# Mutations at the interface between an antibody Fv and a MORN repeat protein

This site on a MORN repeat protein from Bacteroidales posed a mixed chemical problem. A leucine sat in a loop directly after a run of charged residues, and a second, charge-rich loop lay beside the neighbouring strands. A binder had to cover nonpolar surface while finding partners for the polar groups around it. All structures and binding effects described here were predicted by computation, and none was measured.

Target sequence: MKSCTYTKDELGNDVAIYSNGFTFTGILNNSNPVKGTIKDDKGHLVYEGEIECDIYQYFQQYQKSGRTIKTKK

Starting Fv: VH: QVQLVESGPALVKPTQTLTLTCSFSGFSLDTDEVILSWIRQPPGKALEWLALILGNDEKRYSSSLKTRLTISKDTSKSQVVLTMTNMDPVDTATYYCARMPRVAGDPEGALGLWGRGTLVTVSS VL: QPVLTQPPSASGTPGQRVTISCSGSSSNIGEYIVSWYQQVPGTAPKLLIYGDIIRASGVPDRFSGSKSATSASLAISGLQSEDEADYYCAATDSSLGGSKVFGGGTKLTVL

The two are predicted to dock like this:
Amino acid sequence: MKSCTYTKDELGNDVAIYSNGFTFTGILNNSNPVKGTIKDDKGHLVYEGEIECDIYQYFQQYQKSGRTIKTKK
Amino acid sequence: QVQLVESGPALVKPTQTLTLTCSFSGFSLDTDEVILSWIRQPPGKALEWLALILGNDEKRYSSSLKTRLTISKDTSKSQVVLTMTNMDPVDTATYYCARMPRVAGDPEGALGLWGRGTLVTVSS
Amino acid sequence: QPVLTQPPSASGTPGQRVTISCSGSSSNIGEYIVSWYQQVPGTAPKLLIYGDIIRASGVPDRFSGSKSATSASLAISGLQSEDEADYYCAATDSSLGGSKVFGGGTKLTVL
């Protein structure tokens, strides 16, 4: 079961914190990431931009490659 | 190399205004990704948050102390300044400048870095 | 009374697991991320955990954070003598105009 906590950062912005330590900050629609920034558990940038698929696909791609995922034009 | 150094007077008289400067290096304070805060700790007591400032000049103040506090930055000097008015002996504390996390880590390892603090004594 | 309540002390022996609690409310821990700080006596605090569960750079994985409802917990496994320090939780509190609040601190003694 995937687990995620929806909370606010220190400034009151919406964030999602995933059990693997990945985070999403940005625009959520009914708890679904729409646009924003994904970081790994060490704060490295995973992806920034429109969220165009299930967010766990971004996690998996990043975990395999170890590289920041480029935004589509 | 990220560094933060607090400076200001060690001794202040009651009713005077305290001005503290945080000189920082190794990072820039020009976006909302970096939070710079002031925290104090009276001798033998818990930490107390005072204020924060972001690179976009957004500011937040302790609700109990906000009428006494002003925070500002000077990016040309890499400094953040805290002013606290009407000092009283109960304000005797070590004052810290700290780079605080927003929500995620910093790969440079500087997130959560605190200065060594400066003791400010308010005479009785 | 601190807004966030921690036990004033905790203790353990080397190799044991110790937990430090932080009790808050729906306006702080229940709404905002929790951070944990370690302060060795005579030194400045350092960040251990932020975002409820995320270890800061350089922090060993024997330190872990968790949160449930309006309470947070710091766990230290494999306790070592250098873990003897004061530990503080922190969060933002919406009922205090968005101020950051610290717990009262827990003094951990390693026996």
């Amino acid at each position: 079961m995937k687990s995620c906590t929806y909370t606010k950062d220190e400034l009151g912005n919406d964030v999602a914190i995933y059990s693997n330590g990945f985070t999403f900050t940005g625009i959520l629609n009914n708890s679904n990431p729409v646009k924003g920034t994904i970081k790994d558990d060490k704060g490295h940038l995973v992806y920034e931009g429109e969220i165009e698929c299930d967010i766990y696909q971004y996690f998996q791609q990043y975990q395999k490659s170890g590289r920041t995922i480029k935004t589509k034009k | 190399q990220v560094q933060l150094v607090e400076s200001g007077p060690a001794l202040v008289k009651p009713t005077q205004t305290l001005t503290l400067t945080c000189s920082f290096s190794g990072f820039s304070l020009d976006t909302d990704e970096v939070i710079l805060s002031w925290i104090r700790q009276p001798p033998g007591k818990a930490l107390e948050w005072l204020a924060l400032i972001l690179g976009n000049d957004e500011k937040r103040y302790s609700s109990s102390l906000k009428t006494r506090l002003t925070i500002s930055k000077d990016t040309s000097k890499s400094q953040v300044v805290l002013t606290m008015t009407n000092m009283d002996p109960v304000d005797t504390a070590t004052y810290y400048c700290a780079r605080m996390p927003r929500v995620a880590g910093d790969p440079e390892g500087a997130l959560g870095l605190w200065g060594r603090g400066t003791l400010v004594t308010v005479s009785s | 009374q601190p807004v966030l309540t921690q036990p004033p002390s905790a203790s353990g022996t080397p190799g044991q697991r110790v937990t430090i609690s932080c009790s808050g409310s729906s306006s702080n821990i229940g709404e905002y991320i929790v951070s944990w700080y370690q302060q060795v006596p005579g030194t400045a605090p350092k960040l251990l955990i932020y975002g409820d569960i995320i270890r800061a750079s350089g922090v060993p994985d024997r330190f872990s954070g968790s949160k449930s409802a309006t309470s947070a917990s710091l766990a230290i496994s494999g306790l070592q003598s250098e873990d003897e320090a004061d530990y503080y939780c922190a969060a933002t509190d919406s009922s205090l105009g968005g101020s950051k609040v610290f717990g009262g601190g827990t003094k951990l003694t390693v026996l």

Heavy- and light-chain residues carry the prefixes H: and L:, and target residues carry none. Numbering is sequential along each chain and follows no antibody scheme.

In the starting model, H:I35, H:L52, H:L54, H:R60 and H:R102 surrounded L11, while CDR-L1 made backbone hydrogen bonds with T7 and K8. Salt bridges joined H:R102 to D9, L:K100 to E10 and H:E33 to K39. Each variant was built from and compared with the template, meaning the best design up to that point.

## H:R102H

H:R102H, in CDR-H3, was predicted to be advantageous. The arginine had formed a salt bridge with D9 and rested against L11. Histidine kept the L11 contact and met D9 through a hydrogen bond, while the backbone of H:V103 gained a hydrogen bond to E10. The shorter side chain may have let the loop settle more favourably while still giving the carboxylate a partner. This variant became the template.

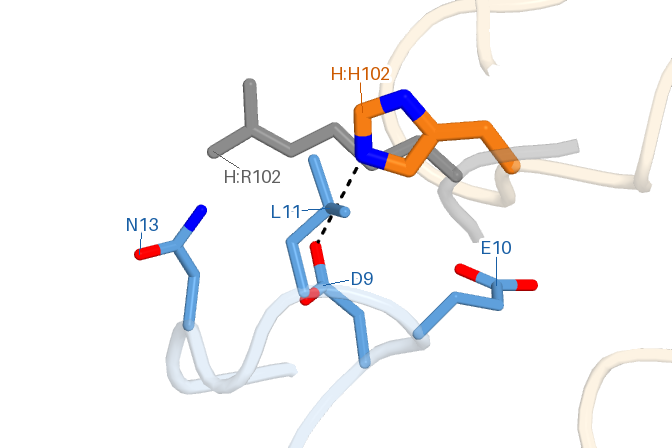
H:R102H beside D9, E10, L11 and N13, with the old side chain in gray, the new one in orange and target residues in blue. In every panel, a dashed line is a polar contact in that particular model; the text goes by what most predictions agree on, which may be fewer bonds.

## H:I35L

The CDR-H1 variant H:I35L scored below the template. Isoleucine had packed against L11, whereas leucine only grazed E10 and L11. H:V103 gained contact with D9 and V15 but lost its hydrogen bond to E10, and H:A104 left T25. Because the two side chains are isomers, the position of the branch probably mattered more than overall hydrophobicity. The template was retained.

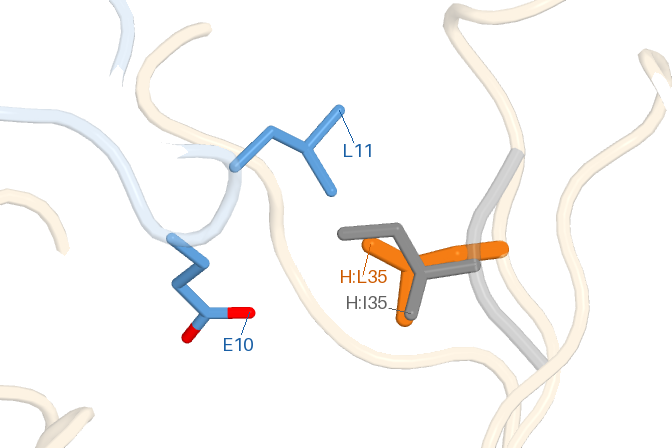
H:I35L with target residues E10 and L11.

## H:G105R + L:D52Y + L:I54G

Together, H:G105R + L:D52Y + L:I54G were predicted to be severely damaging. The original residues had made only glancing contacts: H:G105 in CDR-H3 with K39, and, in CDR-L2, L:D52 with T5 and T7 and L:I54 with G21, T23 and D41. The variant could not be placed reliably and was discarded. Added bulk or altered loop flexibility could have been responsible, but no mutation could be singled out.

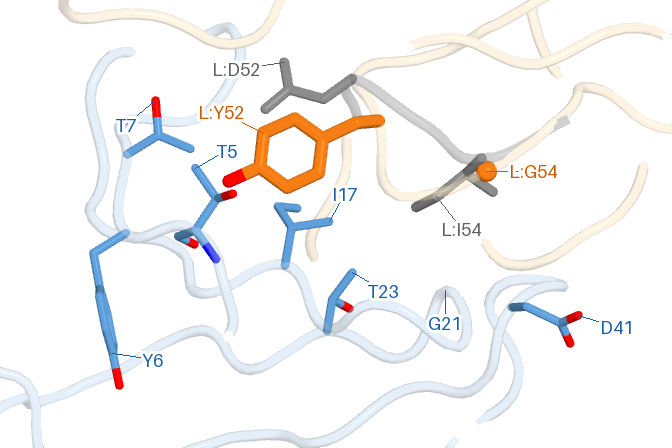
L:D52Y and L:I54G near T5, T7, G21, T23 and D41, with the variant laid onto the template's pose.

## H:P101R + H:P107I + L:T92A

H:P101R + H:P107I + L:T92A scored far below the template and was dropped. The CDR-H3 prolines had lightly touched E10 and K42, respectively, and L:T92 in CDR-L3 had hydrogen-bonded to the E10 backbone. No dependable binding arrangement emerged. The combination removed both a hydroxyl and the rings that restrained CDR-H3, and either loss might have contributed.

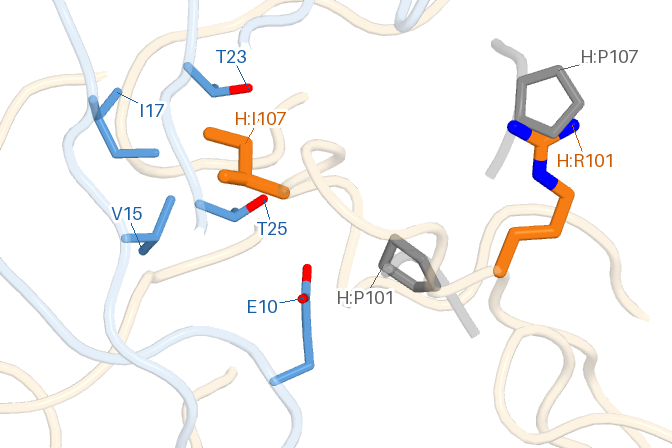
H:P101R and H:P107I with E10, V15, I17, T23 and T25, superposed on the template's pose.

## L:I33L

L:I33L was expected to hurt binding greatly and was not kept. This CDR-L1 isoleucine had lain against T7, D9 and E10, with its backbone hydrogen-bonded to that of K8. With leucine, the position of the Fv on the target became uncertain. Moving the branch away from the backbone may have put bulk where this closely fitted segment had no room for it.

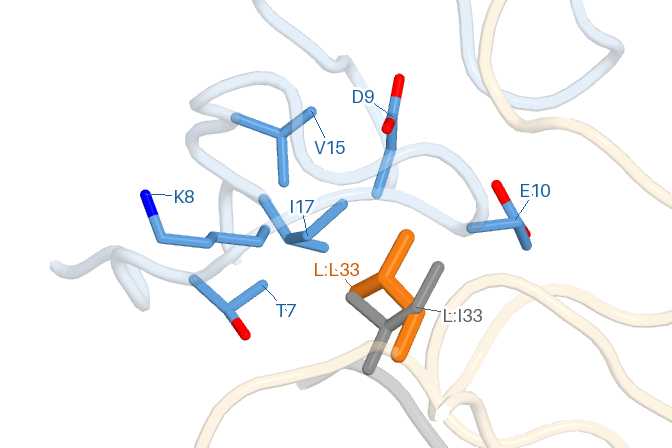
L:I33L among T7, K8, D9, E10, V15 and I17.

## L:I33Q

At the same position, L:I33Q scored far below the template, which stayed in place. Again there was no reliable complex in which to trace the contacts with T7 through E10. Glutamine is polar, but like leucine it reaches farther than isoleucine and lacks a β-branch, so shape was a plausible common cause.

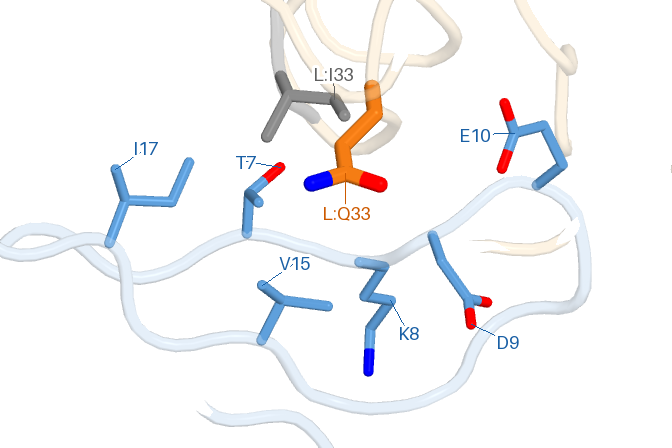
L:I33Q with the T7–E10 segment, V15 and I17.

## H:R60N + L:I33T + L:K100R

The combination H:R60N + L:I33T + L:K100R was predicted to be highly damaging and was set aside. In the template, H:R60 in CDR-H2 had lain against L11 and hydrogen-bonded to its backbone, L:I33 had covered T7, D9 and E10, and L:K100 in CDR-L3 had only brushed E10. The variant's placement was unresolved. Asparagine may have been too short to reach L11, and threonine kept the β-branch while adding polarity, but these effects were not separated.

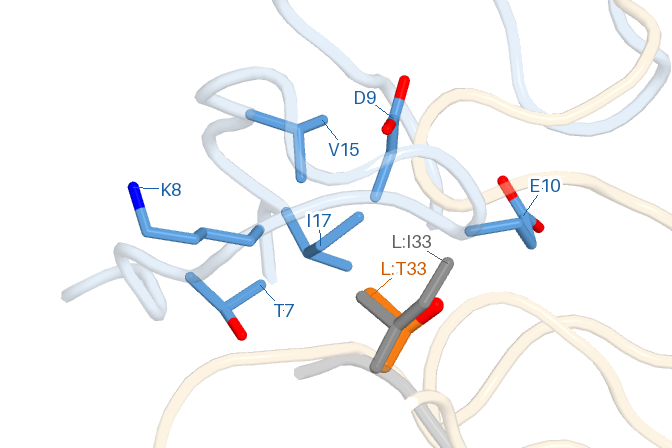
L:I33T near T7, K8, D9 and E10, with the variant overlaid on the template's pose.

## L:T92E

L:T92E scored far below the template and was not carried forward. Threonine had hydrogen-bonded to the backbone of E10, and its replacement left no credible binding geometry. Glutamate is longer, cannot donate a hydrogen bond when ionised, and would bring negative charge close to D9 and E10. Any of these properties could have made it unsuitable.

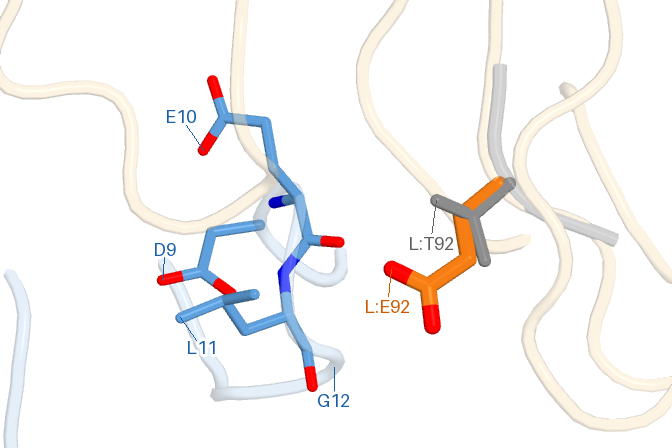
L:T92E beside D9, E10, L11 and G12, shown in the template's pose.

## H:R60Y

H:R60Y was expected to hurt, so arginine was retained. Arginine had provided both nonpolar contact with L11 and a hydrogen bond to its backbone, whereas tyrosine made no consistent contact with the target. A long, flexible chain ending in hydrogen-bond donors apparently served this double role better than a rigid ring.

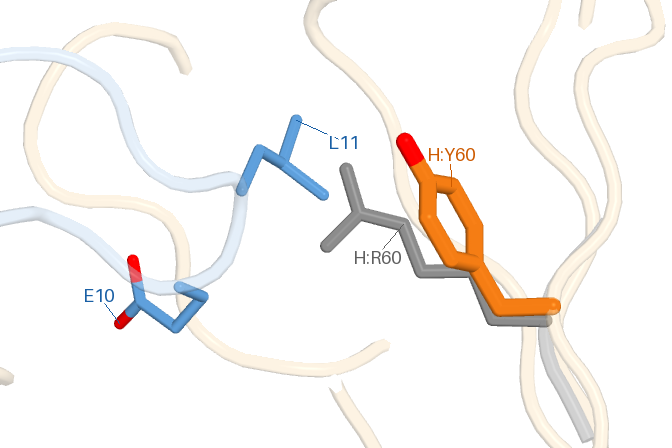
H:R60Y with E10 and L11.

## H:P101H

On its own, H:P101H was predicted to be strongly damaging and was rejected. Proline had made only marginal contact with E10, and histidine had no persistent partner on the target. Farther along CDR-H3, H:A104 lost its backbone hydrogen bond to K39. This suggested that the proline mattered mainly by shaping the loop.

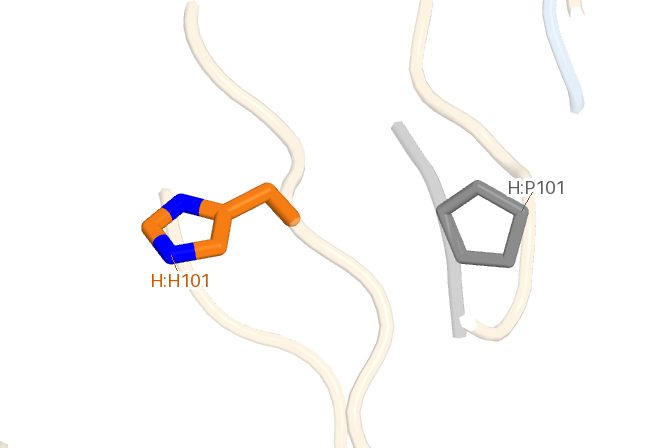
H:P101H, with the template laid onto the variant's pose and no target residue near enough to be drawn.

## L:I33P

L:I33P scored below the template and was not adopted. Proline touched K8, D9 and E10, but the T7 contact and the backbone hydrogen bond with K8 disappeared, the latter consistent with proline's lack of an amide hydrogen. The Fv shifted, giving H:E33 a salt bridge with K39 and bringing H:V103 against D9 and V15. Meanwhile H:H102 left L11, H:V103 left T23 and H:A104 left T25. The compact ring seemed to fit, but at the expense of backbone pairing.

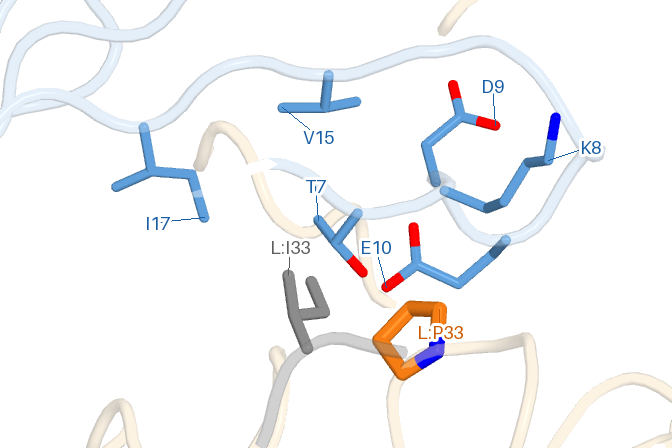
L:I33P among T7, K8, D9, E10, V15 and I17.

## L:Y32N + L:Y50I + L:K100N

L:Y32N + L:Y50I + L:K100N was expected to hurt substantially, and the template was unchanged. L:Y32 in CDR-L1 had rested against K8, the framework residue L:Y50 had skimmed E10 and D41, and L:K100 had been just within reach of E10. The variant had no well-defined position on the target. Aromatic surface and a positive charge were removed together, so the cause remained open.

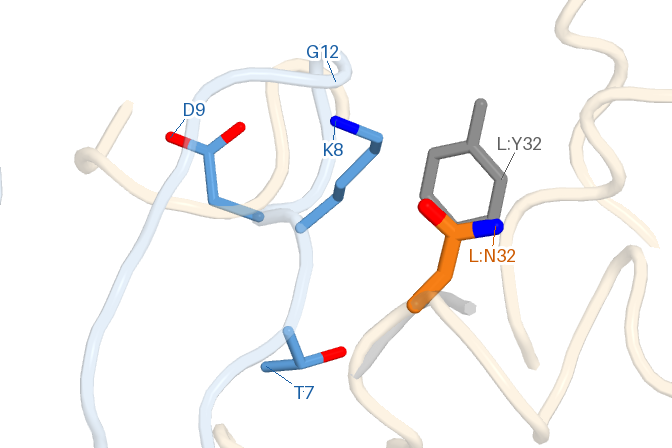
L:Y32N near T7, K8, D9 and G12, with the variant placed in the template's pose.

## L:I33V

L:I33V scored above the template and replaced it. Valine preserved the backbone hydrogen bond with K8 and the packing against D9 and E10, giving up the contact with T7. Since nothing was gained, the contacts alone did not explain the improvement. Taken with the leucine, glutamine and proline variants, the result suggested a tight space suited to a small, nonpolar, β-branched residue with a free backbone NH.

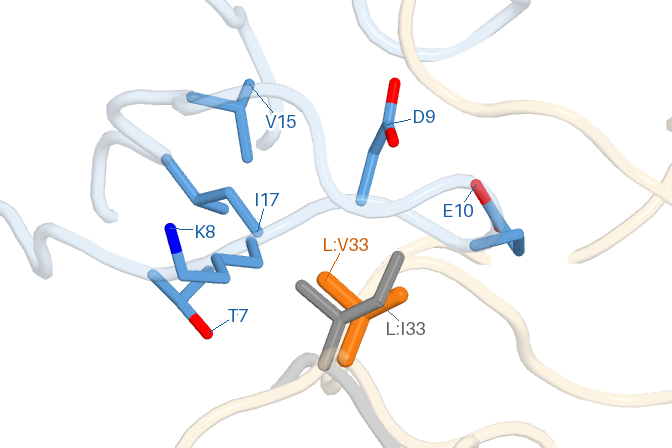
L:I33V with the T7–E10 segment, V15 and I17.

## L:E31G

The CDR-L1 mutation L:E31G was predicted to be tolerated, scoring about level with the template. Glycine lost the packing that glutamate had made against K8 but kept the backbone hydrogen bonds to T7 and K8. The main chain therefore appeared to supply what mattered here. With no clear gain, glutamate was kept.

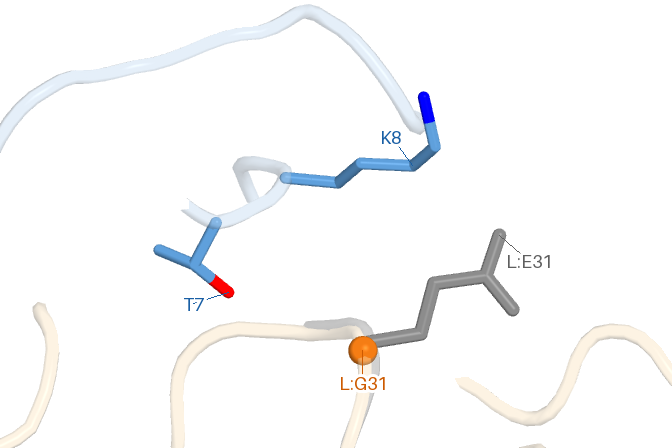
L:E31G beside T7 and K8.

## H:L54F + L:E31D + L:Y32T

H:L54F + L:E31D + L:Y32T scored far below the template and was discarded. H:L54 in CDR-H2 had contacted L11, L:E31 had bonded through its backbone to T7 and K8, and L:Y32 had covered K8 and G12. No trustworthy complex was obtained. The tolerance of glycine at L:31 made crowding at L11 or loss of the L:32 ring likelier explanations, although aspartate could not be excluded.

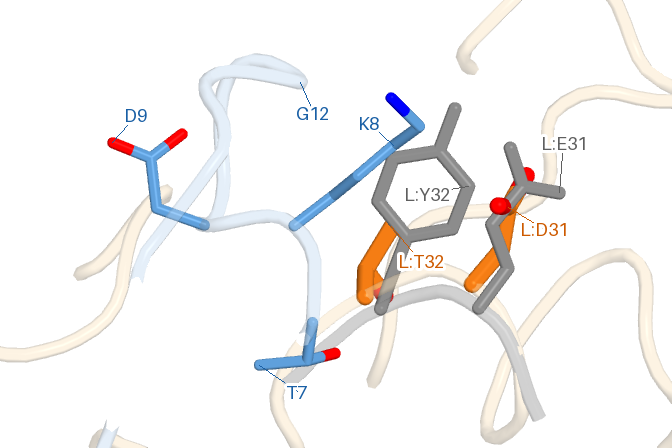
L:E31D and L:Y32T near T7, K8, D9 and G12, superposed on the template's pose.

## L:Y32F

L:Y32F was predicted to be tolerated, with essentially no change. Phenylalanine lay against K8 and G12 just as tyrosine had. The hydroxyl thus seemed dispensable, with the ring sufficient to cover this surface. The template kept tyrosine.

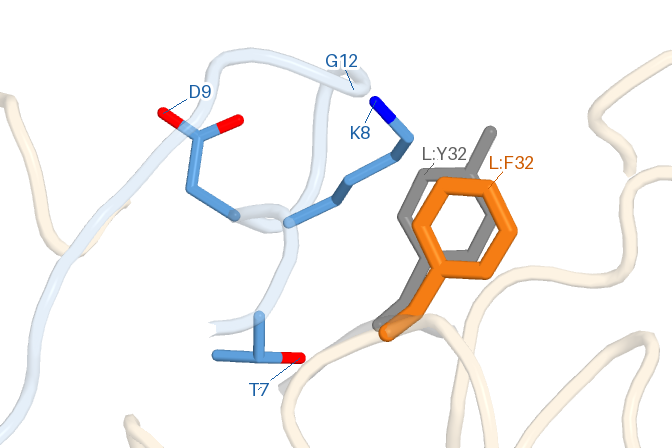
L:Y32F with T7, K8, D9 and G12.

## H:D106T + H:A110R + L:D52N

H:D106T + H:A110R + L:D52N was predicted to be highly advantageous and became the template. In CDR-H3, H:A110 had made no lasting target contact. Arginine there hydrogen-bonded to T23 and to the backbone of D40 and D41, and lay along K42 and G43. The other sites stayed peripheral: H:T106 added a light touch on G43 to the earlier one on K39, and L:N52 added T5 to T7 and I17.

Elsewhere, H:V103 moved from T23 to D9, H:P107 met H44, L:I54 met G21 and H:A104 left T25. Arginine's reach and multiple donors offered the most visible explanation, and removing the aspartates may also have eased repulsion from the target's acidic residues. No variant isolated these contributions.

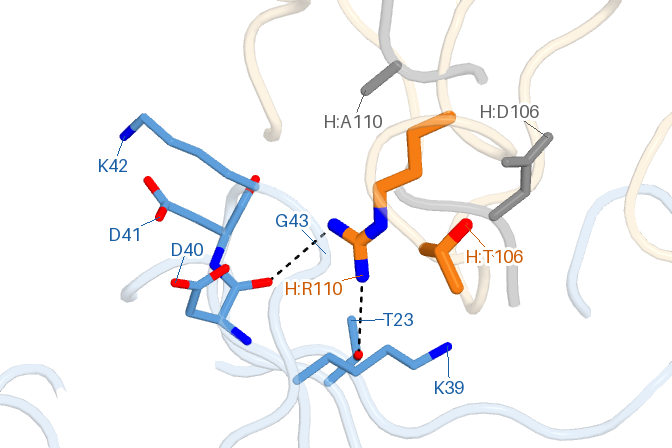
H:A110R and H:D106T beside T23 and the K39–G43 segment.

## L:K100Y

L:K100Y was expected to hurt and was not kept. In the current template, lysine had hydrogen-bonded to the E10 backbone, whereas tyrosine held no stable target contact. H:R110 also lost its bond to the D41 backbone. New hydrogen bonds from the H:G105 backbone to K39 and from L:Y50 to the D41 backbone evidently did not compensate. A flexible, cationic donor probably suited this acidic loop better.

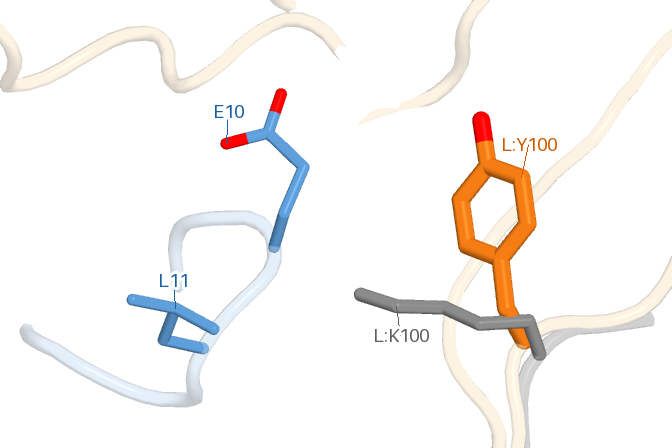
L:K100Y with E10 and L11.

## The resulting design and what the site favoured

The best design carried H:R102H + H:D106T + H:A110R + L:I33V + L:D52N. It scored far above the starting Fv, and its interface was predicted with confidence.

Final Fv: VH: QVQLVESGPALVKPTQTLTLTCSFSGFSLDTDEVILSWIRQPPGKALEWLALILGNDEKRYSSSLKTRLTISKDTSKSQVVLTMTNMDPVDTATYYCARMPHVAGTPEGRLGLWGRGTLVTVSS VL: QPVLTQPPSASGTPGQRVTISCSGSSSNIGEYVVSWYQQVPGTAPKLLIYGNIIRASGVPDRFSGSKSATSASLAISGLQSEDEADYYCAATDSSLGGSKVFGGGTKLTVL

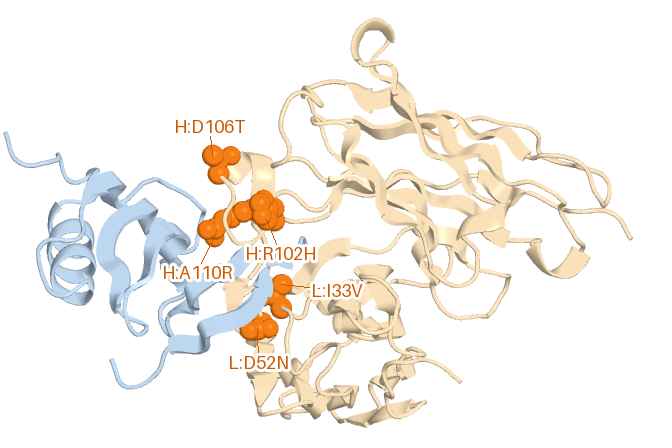
The whole final complex, with the target in pale blue, the binder in pale orange and side chains that differ from the start as orange spheres.

The predictions favoured a close fit around T7–L11, held largely by hydrogen bonds to the target's backbone. CDR-L1 paired with T7 and K8 through its main chain, with a small, nonpolar, β-branched residue preferred at L:33, an aromatic ring accommodated at L:32 and the L:31 side chain dispensable. The E10–L11 backbone favoured donors of suitable reach: threonine at L:92, lysine at L:100 and arginine at H:60. Aliphatic H:I35 and H:L54 covered L11, and histidine at H:102 was preferred to arginine beside D9.

On the other side of the site, the predictions favoured a long donor, H:R110, reaching T23 and the D40–G43 loop, in combination with neutral residues at H:106 and L:52. L:I53 and L:I54 added nonpolar cover over I17, S19 and G21. The changes to avoid were longer side chains or proline at L:33, leucine at H:35, an acid at L:92, tyrosine in place of the flexible donors at H:60 and L:100, and loss of the proline at H:101.